Shaping a helical minibinder against an archaeal DUF86 protein

A phenylalanine near the start of the target, an archaeal DUF86 domain-containing protein, lay between both helices of the starting 64-residue binder, amid a largely hydrophobic surface. Nothing was measured in the lab: all structures and outcomes here were computed.

Target sequence: MKLLENILRFENHFKNAKKLNKKDISDYLVYNTLAMECFQTVNAIIEIGEYIVTKKRLGFPSTYREIFELLHQNQMMAEEVFNATKRLIFLS

Starting binder: MRRRRRRRRRRRRSRAVRRFLRIVATIAAAFSDFIDDERLRQKLIDLAFILFFVVFVEEEEEEE

Modelled complex:
């Protein structure tokens, strides 16, 4: 279902990123493709986060940042993990 | 030729990718606690563990 689809998307993009990371990432084309797969991995994990927010009825986030804020406010995400999500959104 | 600059760029990009993947693995592991379906929870746990392992193995290879 929706959760399964996003876990499989996460797995697929992660596996693609793993393969690309073994290539010569100093090559511009290889690096750009790797960056795209990493970005898609982030999108999949964010959508899993949105599933959790919806399933647990934590609110109606309008941004990706609000998804992680709701999880943190409801004690479902440790402070260290929440701070890491800020770097993830910035890097993507 | 200019292989030293290419090698430095490769190392910088590899460090960035590993840091990024470590953060993703951390989030995936945290999210698994809130998935009720046991099979899907275990699959996400397994993926998070694989991500941590991949980051560790690649870091060792570059340092050698």
């Amino acid at each position: 279902m929706k959760l399964l689809e996003n876990i499989l998307r996460f797995e697929n993009h992660f596996k693609n990123a793993k393969k690309l990371n073994k290539k010569d990432i100093s090559d511009y084309l290889v690096y750009n493709t790797l960056a795209m797969e990493c970005f898609q991995t982030v999108n999949a994990i964010i959508e899993i986060g949105e599933y959790i927010v919806t399933k647990k009825r934590l609110g109606f986030p309008s941004t990706y940042r609000e998804i992680f804020e709701l999880l943190h406010q409801n004690q479902m995400m440790a402070e260290e993990v929440f701070n890491a999500t800020k770097r993830l959104i910035f890097l993507s | 030729m200019r292989r030293r600059r290419r090698r430095r760029r490769r190392r910088r990009r590899s460090r960035a990718v590993r840091r990024f993947l470590r953060i993703v693995a951390t989030i995936a592991a945290a999210f698994s606690d809130f998935i009720d379906d046991e099979r899907l929870r275990q699959k996400l746990i397994d993926l998070a563990f694989i991500l941590f392992f991949v980051v560790f193995v690649e870091e060792e290879e570059e340092e050698e």

That residue was the target's Phe10. Each trial made one mutation in the reference, the best binder so far, and was compared with it.

In trial 1, p.Leu47Tyr was predicted to weaken binding. Leu47, on the binder's second helix, had rested against the target's Phe10 and Glu11. The variant could not be placed reliably, perhaps because a rigid, hydroxyl-bearing ring fitted that space poorly.

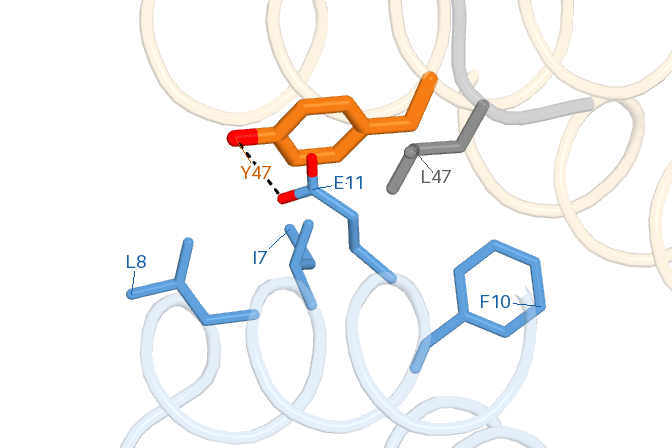
Binder p.Leu47Tyr beside target Ile7, Leu8, Phe10 and Glu11, with the old side chain gray, the new one orange and target residues blue. Here and below, any dashes link polar atoms that lie close in one sampled model; a bond that most other predictions lack is treated as absent in the text.

With p.Lys43Asn in trial 2, the modelled interaction got weaker. The binder's Lys43, one turn earlier, had lain along the target's Ile7 and formed a salt bridge with Glu11. Short, neutral asparagine probably could not fill both roles, though its placement was uncertain.

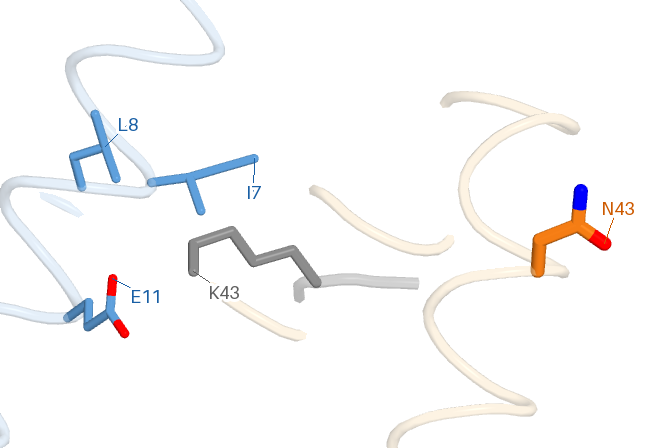
Binder p.Lys43Asn, overlaid on the reference pose, near target Ile7, Leu8 and Glu11.

Trial 3, p.Ile23Arg, was predicted to be very harmful. On the binder's first helix, Ile23 had nestled against the target's Ala84 and Leu88. No dependable complex emerged, plausibly because this nonpolar patch offered a charge no partner.

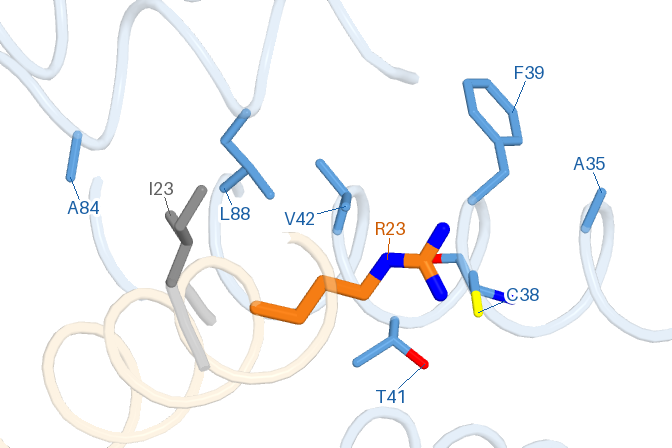
Binder p.Ile23Arg, overlaid on the reference pose, near target Val42, Ala84 and Leu88.

Trial 4 introduced p.Val54Lys, which was predicted to weaken binding. Val54, late in the binder's second helix, had leaned on the target's Lys18. The new arrangement was unclear, but two neighbouring positive charges may have repelled each other.

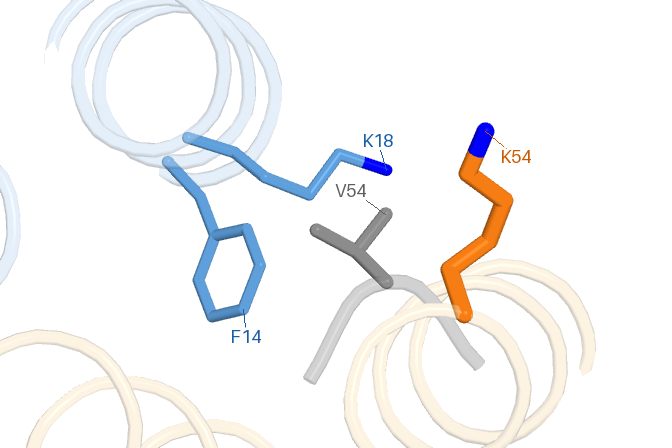
Binder p.Val54Lys beside target Phe14 and Lys18.

For p.Leu51Arg, in trial 5, the modelled interaction became weaker. The binder's Leu51 had covered the target's Phe14. Arginine left the docking uncertain, probably trading a compact hydrophobic contact for a charge near the target's Lys18.

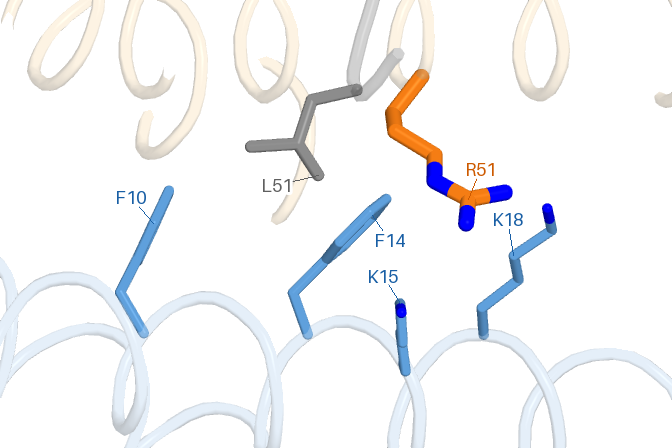
Binder p.Leu51Arg, overlaid on the reference pose, near target Phe10, Phe14, Lys15 and Lys18.

In trial 6, p.Val54Thr was predicted to strengthen binding, and it became the reference. Threonine pressed against the target's Lys18 as valine had, while the binder's Lys43 lost its packing with Ile7. These contacts did not explain the gain, although a neutral hydroxyl might suit a lysine neighbour better than a methyl group or another positive charge.

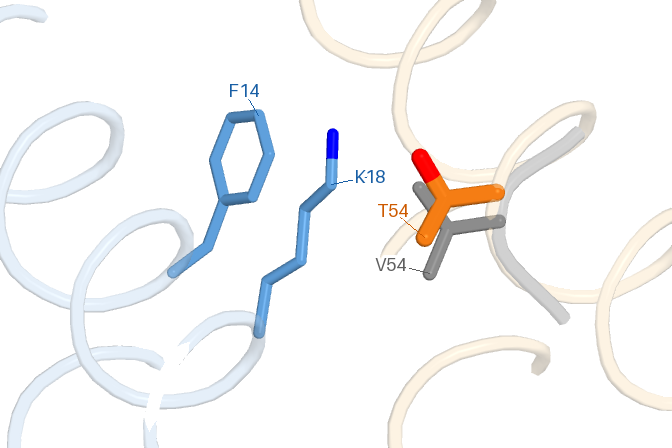
Binder p.Val54Thr beside target Phe14 and Lys18.

Trial 7 tested p.Leu40Lys, and the modelled interaction got much weaker. Early in the binder's second helix, Leu40 had sat among the target's Leu3, Leu4 and Ile7. Lysine yielded no trustworthy pose, consistent with the cost of burying a charge in an oily cluster.

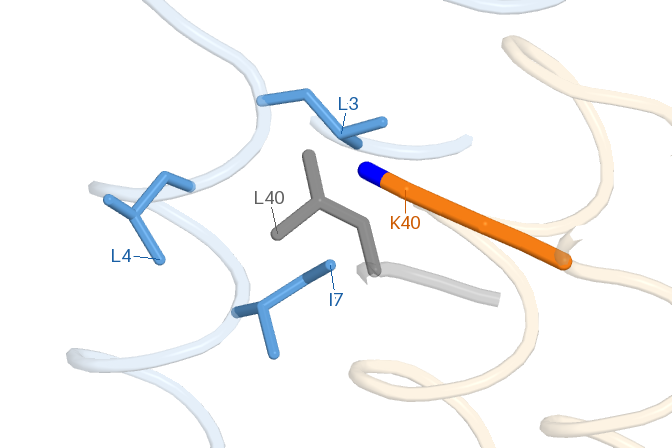
Binder p.Leu40Lys, overlaid on the reference pose, near target Leu3, Leu4 and Ile7.

The mutation in trial 8, p.Leu21Val, was predicted to be harmful. Leu21, on the binder's first helix, had only grazed the target's Cys38, so contacts hardly explained why the variant lacked a reliable pose. Valine's lower tendency to form helices may have contributed.

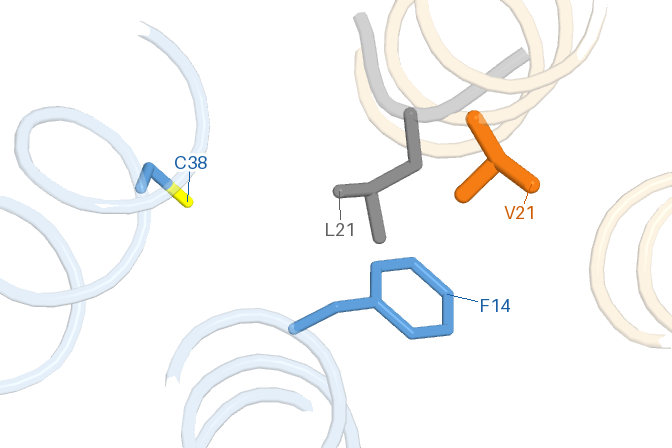
Binder p.Leu21Val near target Phe14 and Cys38.

In trial 9, p.Leu40Val was predicted to weaken binding greatly. Valine kept the position hydrophobic, yet the complex was again uncertain. Taken with the lysine result, this suggested that the target's Leu3, Leu4 and Ile7 needed leucine's reach and shape as well as its nonpolar character.

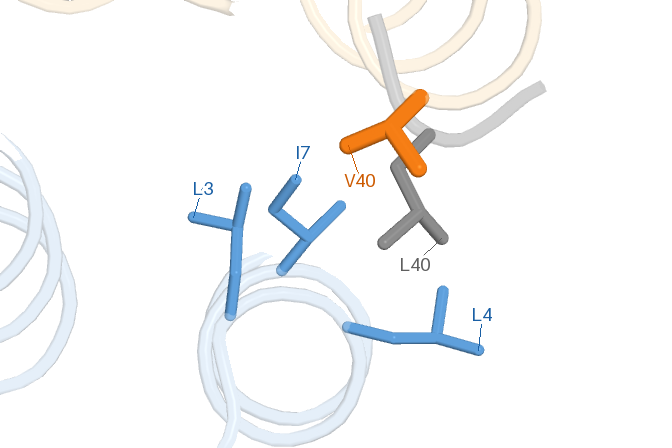
Binder p.Leu40Val beside target Leu3, Leu4 and Ile7.

Trial 10, p.Arg13Lys, made the modelled interaction weaker. Arg13, on the binder's first helix, had packed against the target's Ile25 and Tyr31 and hydrogen-bonded to the backbone of loop residues Ile25 and Ser26. Lysine kept the charge and packing but lost those bonds, suggesting that arginine's forked guanidinium group mattered. Elsewhere, the binder's Lys43 regained target Ile7 and its Thr54 hydrogen-bonded to target Lys18, without offsetting the loss.

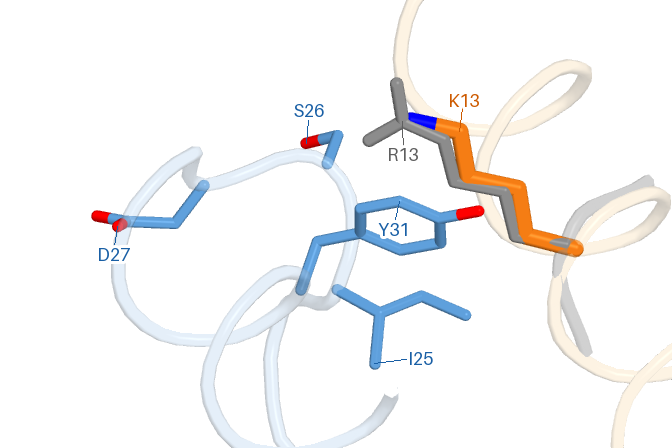
Binder p.Arg13Lys beside target Ile25, Ser26, Asp27 and Tyr31.

In trial 11, p.Arg9Tyr was predicted to be harmful. The binder's Arg9 had hydrogen-bonded to the backbone of the target's Ser26, whereas tyrosine made no lasting contact. Lys43 and Thr54 made the same gains as in trial 10, so the lost bond to the loop was the likelier cause.

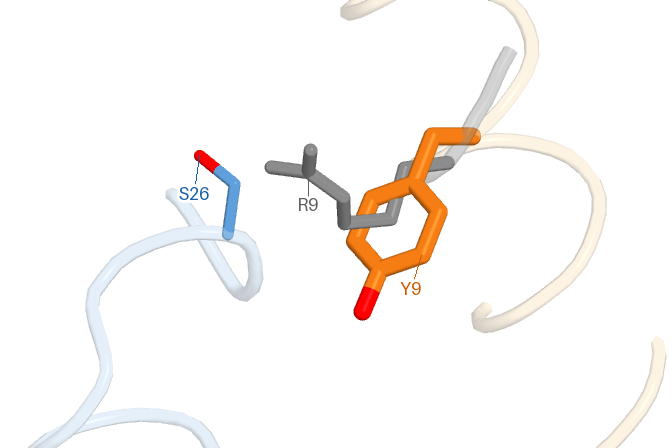
Binder p.Arg9Tyr near target Ser26.

Trial 12, p.Arg10Gly, was predicted to be harmless but no improvement, so the reference stayed. The binder's Arg10 had only brushed the target's Asp24, Ile25 and Ser26, and glycine just skimmed Ile25, so there was probably little to lose. Other changes may have cancelled out: the binder's Ser14 and Leu21 engaged the target's Asn21 and Phe14, respectively, while its Leu40 and Ile50 let go of Ile7 and Phe14.

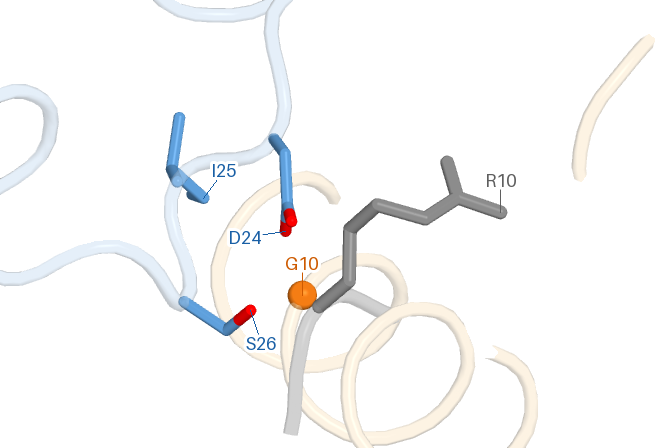
Binder p.Arg10Gly near target Asp24, Ile25 and Ser26.

With p.Ser14Lys in trial 13, the modelled interaction got stronger, and the mutation was carried forward. Ser14, on the binder's first helix, had scarcely reached the target's Asn21 and Ile25. Lysine hydrogen-bonded to the Asn21 backbone and lay against Ile25, its length apparently letting both the amine tip and carbon chain contribute. The binder's Lys43 also recovered its contact with target Ile7.

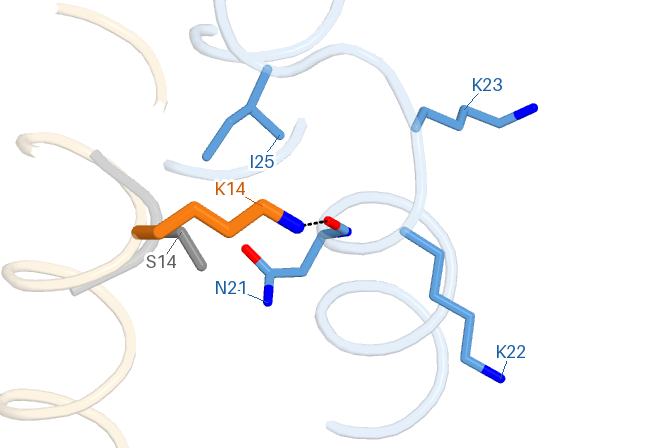
Binder p.Ser14Lys beside target Asn21, Lys22, Lys23 and Ile25.

In trial 14, p.Leu51Ile was predicted to strengthen binding greatly, and it joined the reference. Leucine had packed against the target's Phe14, while isoleucine reached Phe10 as well. Around that site, the binder's Leu21 gained packing with Phe14 and its Leu47 lost it. Branching closer to the backbone probably fitted the two rings better while keeping the nonpolar character that arginine lacked.

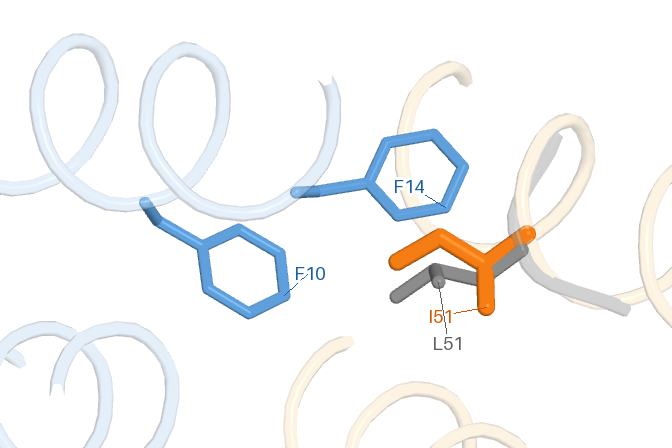
Binder p.Leu51Ile beside target Phe10 and Phe14.

Trial 15 applied p.Leu40Lys to this reference, and it was predicted to be very harmful once more. Leucine had still sat among the target's Leu3, Leu4 and Ile7, and lysine again gave no credible placement. Gains elsewhere apparently could not compensate for disturbing this cluster.

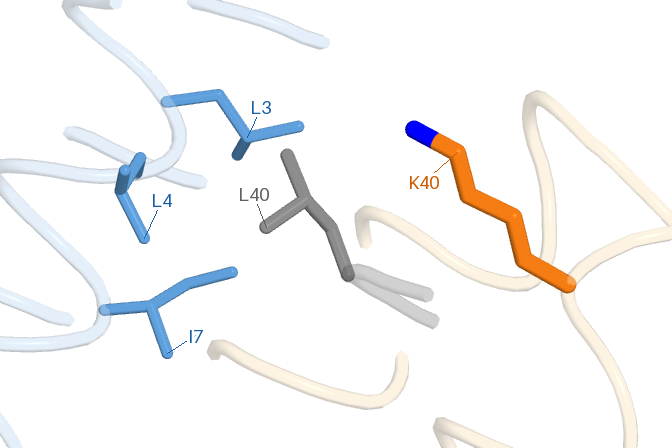
Binder p.Leu40Lys, overlaid on the reference pose, near target Leu3, Leu4 and Ile7.

Trial 16, p.Phe31Leu, left the modelled interaction essentially unchanged and was not kept. Phe31, late in the binder's first helix, had filled a pocket of target Ile45, Ile48, Gly49, Ile52, Phe68, Leu71 and Met77. Leucine retained only Ile48, Gly49 and Ile52, but the binder's Ile27 gained target Leu88 and its Leu44 gained Ile48. This repacking may have made up for the smaller side chain.

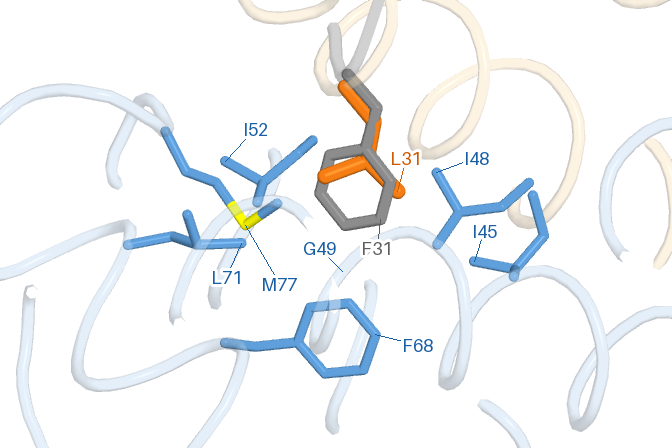
Binder p.Phe31Leu among target Ile45, Ile48, Gly49, Ile52, Phe68, Leu71 and Met77.

The best design overall came from trial 14 and carried p.Ser14Lys, p.Leu51Ile and p.Val54Thr. It had a confidently modelled interface and was predicted to bind far more strongly than the starting binder.

Final binder: MRRRRRRRRRRRRKRAVRRFLRIVATIAAAFSDFIDDERLRQKLIDLAFIIFFTVFVEEEEEEE

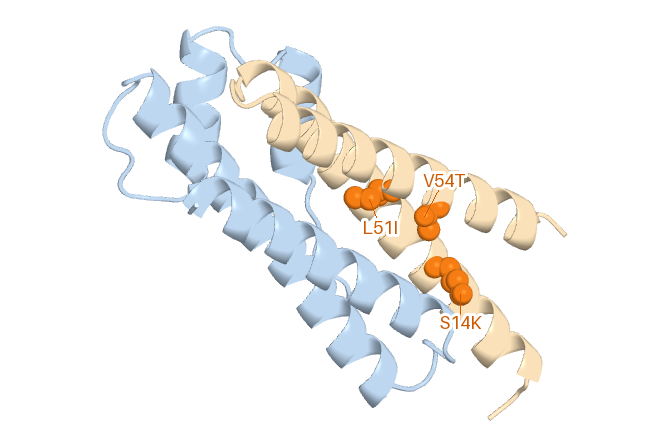
The whole final complex, with the target pale blue, the binder pale orange and side chains that differ from the start as orange spheres.

For this target, the predictions favored a closely fitted hydrophobic core. That meant binder Leu40 against target Leu3, Leu4 and Ile7, binder Ile23 against Ala84 and Leu88, and binder Leu47 and Ile51 over the Phe10 and Phe14 region. Binder position 21 preferred leucine to valine, while position 31 accepted phenylalanine or leucine.

At the edges, they favored long, basic binder side chains: Arg9, Arg13 and Lys14 to hydrogen-bond with the target backbone around Asn21, Ile25 and Ser26, and Lys43 to pair with Glu11. Small, neutral Thr54 suited the target's Lys18, and binder position 10 tolerated losing its side chain. The changes to avoid were positive charges at binder positions 23, 40, 51 and 54, tyrosine at 9 or 47, and shorter side chains at 13, 21, 40 and 43, even when the replacement looked conservative.